The target was the DUF4143 domain-containing protein from Thermofilum pendens.

Target sequence: MVVSHRFGVLTESAFREAMKYVVEEVLGAGAVRRVTMYDEEGLVYGHKSEVEVDLVVRDREHILVEVKSRVSRGDVAELYRVGLLYEKLYGVKPRLVLVGGFIDTDAWETAGALGVALKPALKE

Starting minibinder sequence: QVDLNLLAAAIIALDMRAEWEREDGNYEFADELEDLKERLQDVWENEDYEEVDDILDEAREVVRRYQ

Predicted structure:
């Protein structure tokens, strides 16, 4: 797993804190928050659950961000469903961004079909 | 020890801000932000992690110049 060694310890909570710092303090470009949603109808995982995602707010744009060391097609579909839940609860269609150190080839196809932006942290 | 969360966050945030500025027609600003993003990607690839803070300081300066 050559790619996994380059990521070290990439965790959702540490990434959120870093993103908040960079977006708010370095760039002055918006606000970063963690959003917790109750998925009563099971839209994301097929059963009732709490779903958490990072939100970047710029002007009136809502951007949902997820971070994975490796991004699969399934991860793309999951974020898409999180976006559907968000829109149902908040009435705003969010932009969807999935960050990864390594992105599976078939994840690019699904992201294009579902409108999920994939952002590799490493050059391609 | 390297903070890969900071590095990843910086790369993504610069990419997003550059996109927004380009959509607004601020092409020179967007180009500078993209250059900073690419330098952070080089830092990751080359494992030159000590440069991260300096590049973020440059990012603050670039933002200030276009305020």
């Amino acid at each position: 797993m050559v790619v996994s060694h380059r990521f070290g310890v990439l965790t959702e909570s540490a990434f959120r804190e870093a993103m908040k710092y960079v977006v708010e303090e370095v760039l002055g470009a918006g606000a970063v928050r963690r959003v917790t949603m109750y998925d009563e109808e099971g839209l994301v995982y097929g059963h009732k659950s709490e779903v958490e995602v990072d939100l970047v707010v710029r002007d009136r744009e809502h951007i949902l961000v997820e971070v994975k060391s490796r991004v699969s097609r399934g991860d793309v579909a999951e974020l898409y469903r999180v976006g559907l839940l968000y829109e149902k609860l908040y009435g705003v269609k969010p932009r969807l961004v999935l960050v990864g150190g390594f992105i599976d080839t078939d994840a690019w196809e699904t992201a294009g079909a579902l409108g999920v932006a994939l952002k590799p942290a490493l050059k391609e | 020890q390297v903070d890969l969360n900071l590095l990843a966050a910086a790369i993504i945030a610069l990419d997003m801000r550059a996109e927004w500025e380009r959509e607004d027609g601020n092409y020179e600003f967007a180009d500078e932000l993209e250059d900073l993003k690419e330098r952070l990607q080089d830092v990751w690839e080359n494992e030159d992690y000590e440069e991260v803070d300096d590049i973020l300081d440059e990012a603050r300066e670039v933002v200030r110049r276009y305020q």

All structures and binding changes reported here were computational predictions, not measurements.

## Design 1: position 20

With proline in place of binder Trp20, predicted binding stayed about level. Tryptophan had packed against target Arg58 and Ile63, whereas proline reached only Arg58. Binder Met16 gained a backbone hydrogen bond to Arg58, and binder Arg17 lost one to target Leu27. The large ring appeared dispensable, but the starting sequence remained the working design.

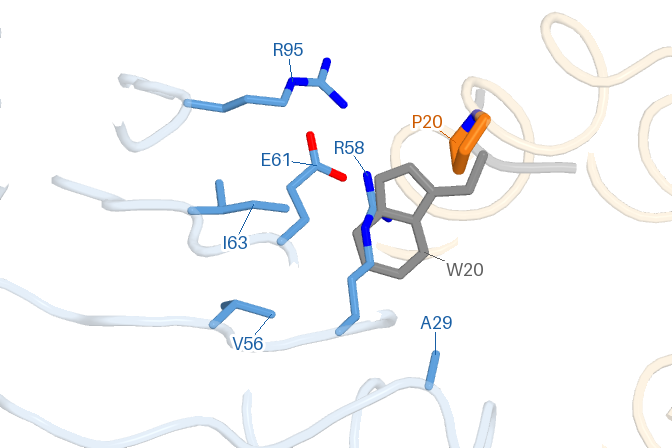
Proline in place of Trp20 near target Arg58 and Ile63, with the old side chain gray, the new one orange and target residues blue. Each close-up shows one of several predicted models, with close polar atoms joined by dashes; the text follows the consensus of the predictions, so the two can differ.

## Design 2: positions 44 and 60

Serine in place of binder Trp44 and phenylalanine in place of Arg60 sharply lowered predicted binding. Tryptophan had covered target Phe7, Ala121 and Leu122, while arginine had hydrogen-bonded to target Tyr21 and rested on Val26. The variant could not be placed reliably, so lost packing and lost hydrogen bonding were both possible causes.

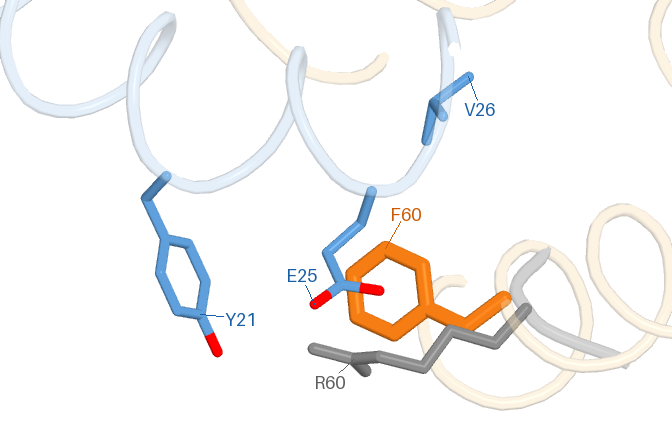
Phenylalanine in place of Arg60, with target Tyr21, Glu25 and Val26.

## Design 3: positions 17 and 60

With glycine in place of binder Arg17 and methionine in place of Arg60, predicted affinity fell behind the working design. Arg17 had packed on target Leu27 and hydrogen-bonded to its backbone, but glycine hardly reached it. Methionine kept the contact with target Val26 without the bond to Tyr21. Either missing bond, or glycine's tendency to loosen helices, may have contributed.

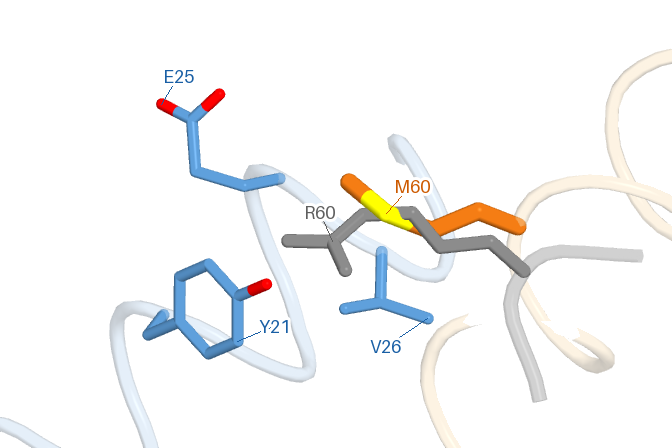
Methionine in place of Arg60, with target Tyr21, Glu25 and Val26.

## Design 4: positions 14 and 59

With methionine in place of binder Leu14 and leucine in place of Ala59, binding was expected to weaken greatly. Position 14 lost its marginal contact with target Leu27, while position 59 went from grazing target Val26 to packing on Val26 and Leu27. Binder Glu47 also gained a salt bridge to target Arg6. These contacts did not explain the decline.

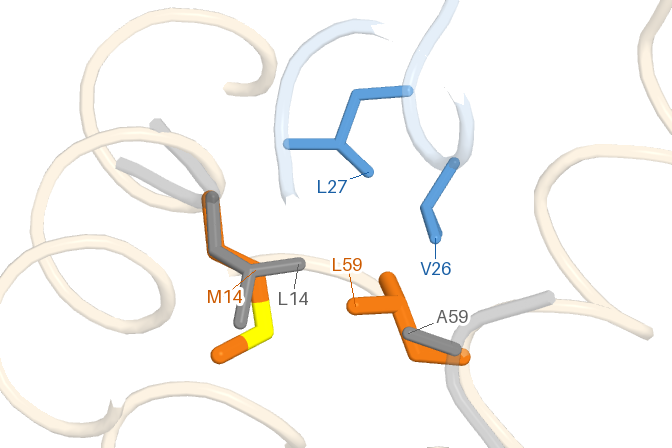
Leucine in place of Ala59 and methionine in place of Leu14, with target Val26 and Leu27.

## Design 5: position 13

With methionine in place of binder Ala13, predicted binding went up. Alanine had touched only target Val22, whereas methionine reached Met19, Val22 and Val23. The longer, flexible side chain probably filled this hydrophobic patch better, outweighing a lost salt bridge between binder Asp42 and target Lys123. This became the working design.

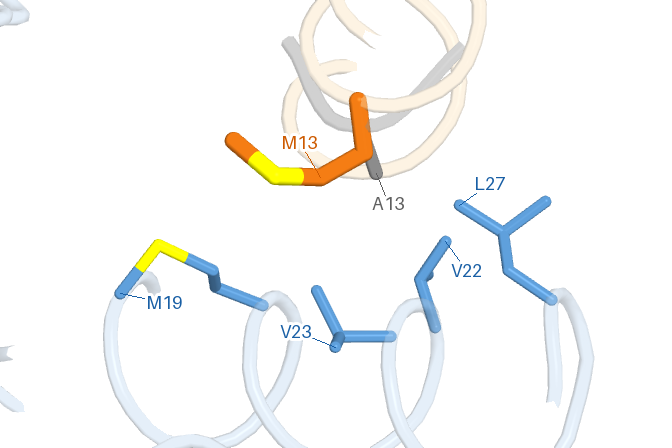
Methionine in place of Ala13, with target Met19, Val22 and Val23.

## Design 6: position 9

Aspartate in place of binder Ala9 cut predicted binding severely. Alanine had sat against target Phe15 and Ala18, and no dependable arrangement emerged for the variant. A charged group was probably too costly to bury on this close-fitting nonpolar surface.

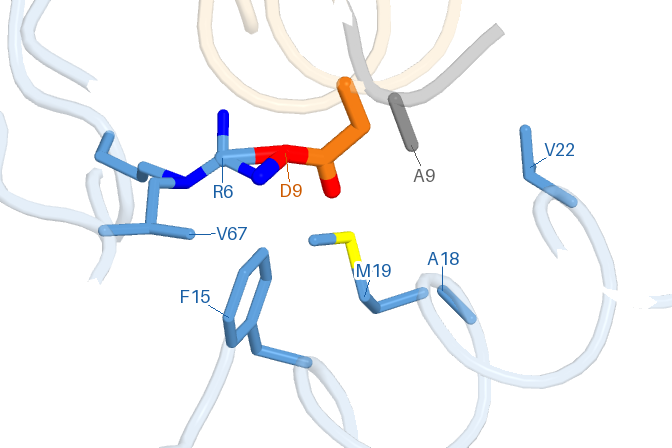
Aspartate in place of Ala9, with target Phe15, Ala18 and Met19.

## Design 7: positions 5 and 63

The variant with glutamate in place of binder Asn5 and leucine in place of Val63 trailed the working design in predicted affinity. Glutamate retained asparagine's packing on target Leu10, Ala14 and Phe15 and added a hydrogen bond to the Thr11 backbone. Leucine, like valine, touched target Leu27. The contacts offered no clear cause, although a charge among nonpolar neighbors may have been unfavorable.

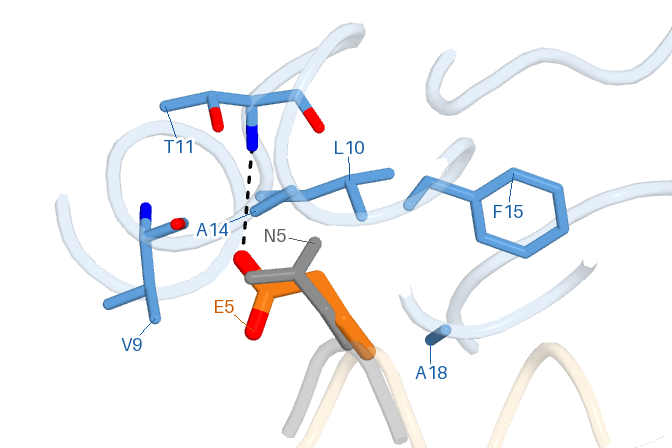
Glutamate in place of Asn5, with target Leu10, Thr11, Ala14 and Phe15.

## Design 8: positions 5 and 12

With glutamine in place of binder Asn5 and tyrosine in place of Ile12, the complex was predicted to weaken markedly. Asn5 had lain against target Leu10, Ala14 and Phe15, and Ile12 among target Phe15, Val99, Lys119 and Ala121. The variant's position on the target was uncertain. Both replacements were larger, so crowding at either site was plausible.

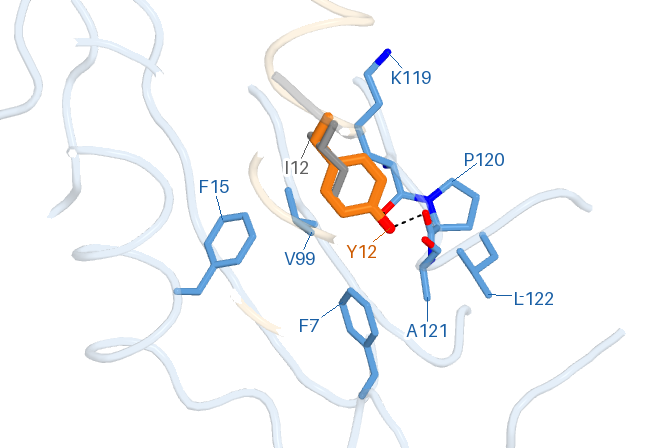
Tyrosine in place of Ile12, with target Phe15, Val99, Lys119 and Ala121.

## Design 9: positions 5 and 13

With glutamate in place of binder Asn5 and alanine in place of Met13, predicted binding went down. Glutamate again kept the packing and bonded to the backbone of target Thr11. Alanine retained target Val22 but gave up Met19 and Val23. Reversing the earlier gain at position 13 could have accounted for the decline, leaving glutamate's share unresolved.

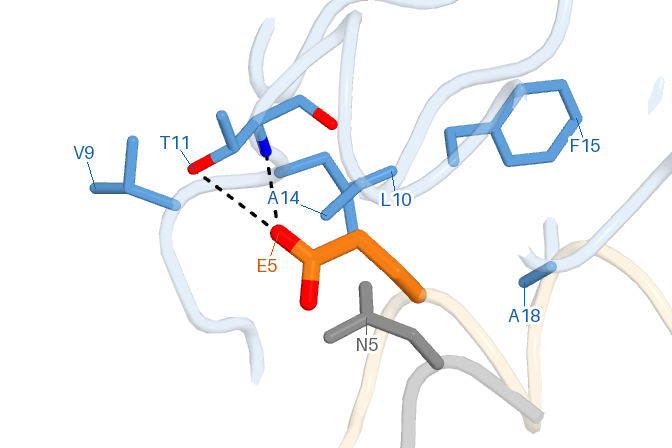
Glutamate in place of Asn5, with target Leu10, Thr11, Ala14 and Phe15.

## Design 10: positions 9 and 17

Arginine in place of binder Ala9 and asparagine in place of Arg17 greatly reduced predicted binding. Ala9 had packed on target Phe15 and Ala18, while Arg17 had lain near the like charge of target Arg58. No trustworthy complex was obtained. Poor tolerance of bulk or charge at position 9 would fit the aspartate result, though the two substitutions were not separated.

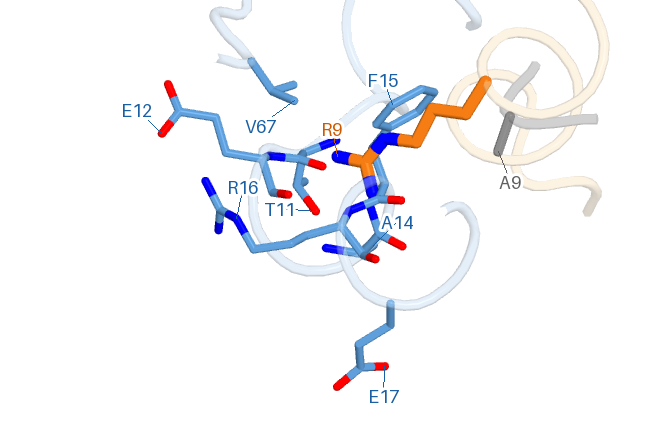
Arginine in place of Ala9, overlaid on the earlier design's pose, with target Ala14, Phe15 and Arg16.

## Design 11: positions 24 and 44

With arginine in place of binder Asp24 and histidine in place of Trp44, predicted affinity moved ahead of the working design. Aspartate had formed a salt bridge with target Arg58 but sat close to the like-charged Glu61. Arginine only brushed target Asp59. Tryptophan had packed on target Ala121, Leu122 and Lys123, whereas histidine kept Leu122 and hydrogen-bonded to the Lys123 backbone.

Binder Leu4, Leu7 and Ala8 also came to pack on target Leu122. Relieved repulsion and better enclosure of that leucine may both have helped, and the pair was carried forward.

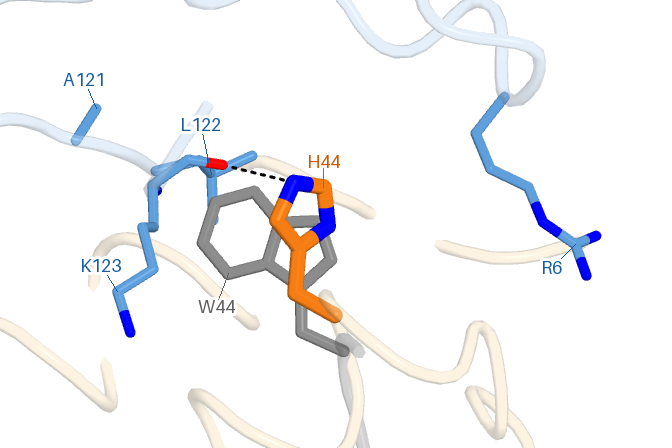
Histidine in place of Trp44, with target Ala121, Leu122 and Lys123.

## Design 12: positions 12 and 59

With phenylalanine in place of binder Ile12 and leucine in place of Ala59, the interaction was expected to weaken substantially. The binder adopted a different pose. Position 12 kept target Val99 and Lys119 but exchanged Phe15 for Val65 and Val97. Position 59, previously just grazing target Val26, packed on Val22 and Val26. Added bulk at either site may have displaced the binder.

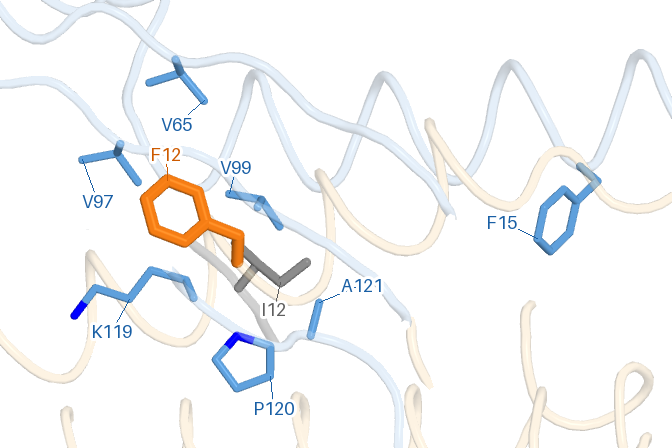
Phenylalanine in place of Ile12, with target Phe15, Val65, Val97, Val99 and Lys119.

## Design 13: positions 14 and 20

With isoleucine in place of binder Leu14 and lysine in place of Trp20, predicted binding rose. Position 14 remained marginal to target Leu27. Tryptophan had packed on target Arg58, Asp59 and Glu61 and hydrogen-bonded to Glu61, while lysine made only faint contact with Arg58 and Glu61.

Binder Arg24 gained a salt bridge to target Asp59, and binder Met16 a backbone hydrogen bond to Arg58. A slimmer, positive side chain may have suited this largely acidic loop, although neither substitution was tested alone. Both entered the working design.

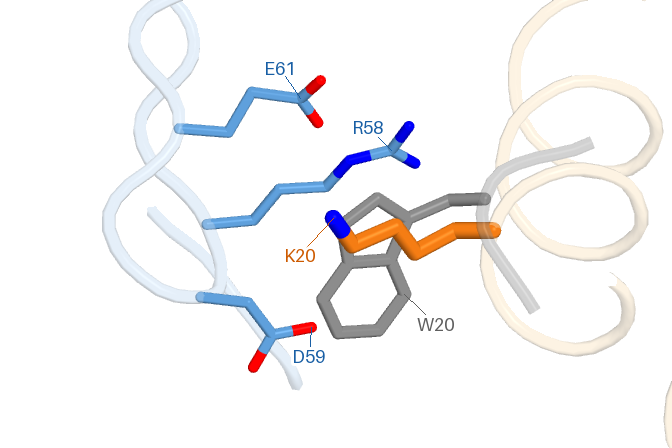
Lysine in place of Trp20, with target Arg58, Asp59 and Glu61.

## Design 14: position 7

Glutamate in place of binder Leu7 steeply lowered predicted binding. Leucine had packed on target Leu122, but the binder shifted and glutamate lay against target Met19. Binder Ala8 also lost Leu122, suggesting that the charge had disrupted a hydrophobic cluster that held the binder in position.

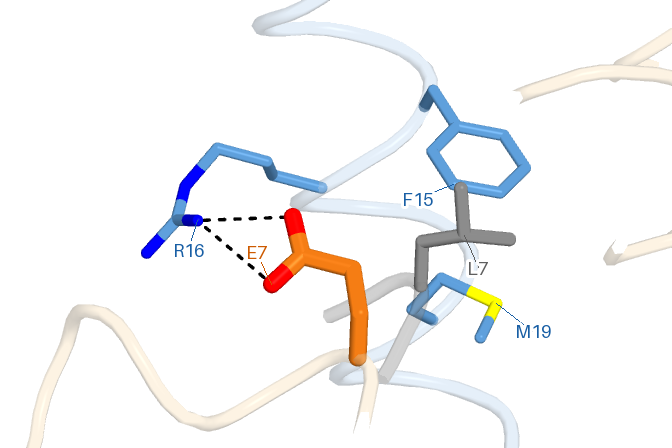
Glutamate in place of Leu7, with the old binder overlaid on the new pose, near target Phe15, Arg16 and Met19.

## Design 15: positions 2 and 37

The variant with phenylalanine in place of binder Val2 and methionine in place of Lys37 roughly matched the working design in predicted affinity. Neither position contacted the target consistently before or after, so the added hydrophobic surface presumably found no partner. The substitutions were not retained.

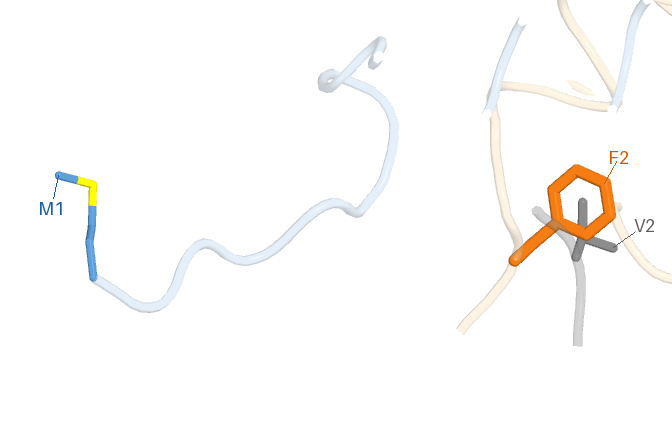
Phenylalanine in place of Val2, with target Met1.

## Design 16: positions 35 and 48

With alanine in place of binder Asp35 and glutamate in place of Asp48, binding was expected to persist essentially unchanged. Neither site had a lasting target contact in either form, which probably explained the tolerance. The working design was kept.

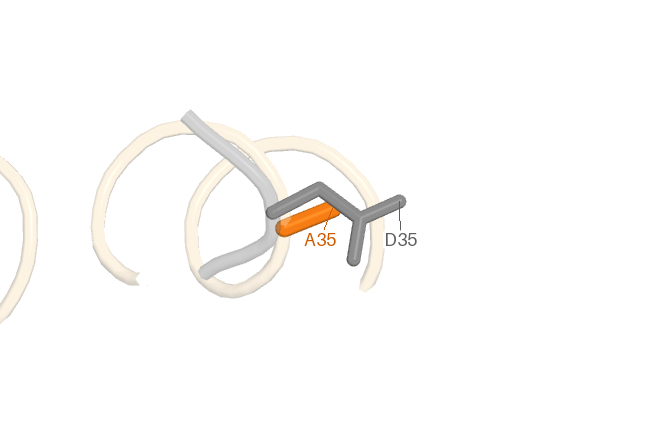
Alanine in place of Asp35, with no target residue close enough to be drawn.

## Final design and interface preferences

Design 13 was the best overall, with a confidently modelled interface and far better predicted binding than the start. It carried Met13, Ile14, Lys20, Arg24 and His44.

Final sequence: QVDLNLLAAAIIMIDMRAEKERERGNYEFADELEDLKERLQDVHENEDYEEVDDILDEAREVVRRYQ

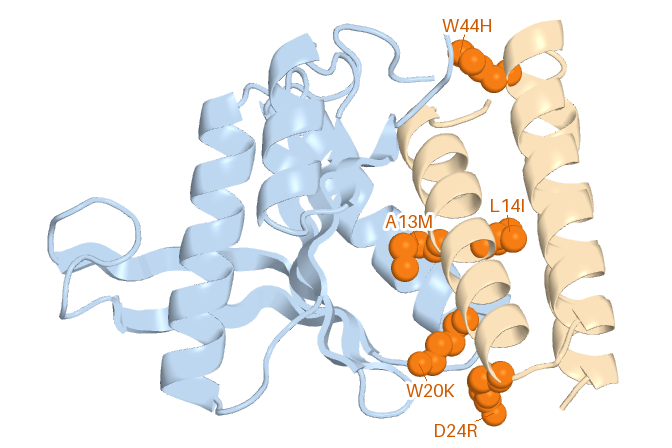
The final complex, with the target pale blue, the binder pale orange and side chains differing from the start as orange spheres.

The predictions favored a nonpolar face on the binder's first helix: small Ala9 against target Phe15 and Ala18, aliphatic Ile12 against Phe15 and Val99, and long Met13 against Met19 and Val23. Binder Leu7, together with Leu4, Ala8 and His44, enclosed target Leu122.

Polar contacts bordered this core. The favored design paired binder Asp15 and Glu19 with target Lys119 and Arg95, and placed positive residues at binder positions 20 and 24 near target Asp59 and Glu61. Binder His44, Arg17 and Arg60 supplied hydrogen bonds to target Lys123, Leu27 and Tyr21, respectively.

The predictions most clearly disfavored acidic residues at binder positions 7 and 9. Aromatics at 12, leucine at 59, and replacement of Asn5 or Arg60 also accompanied losses, though only in paired substitutions. The changes at positions 2, 35, 37 and 48, which lacked steady target contacts, offered no predicted benefit.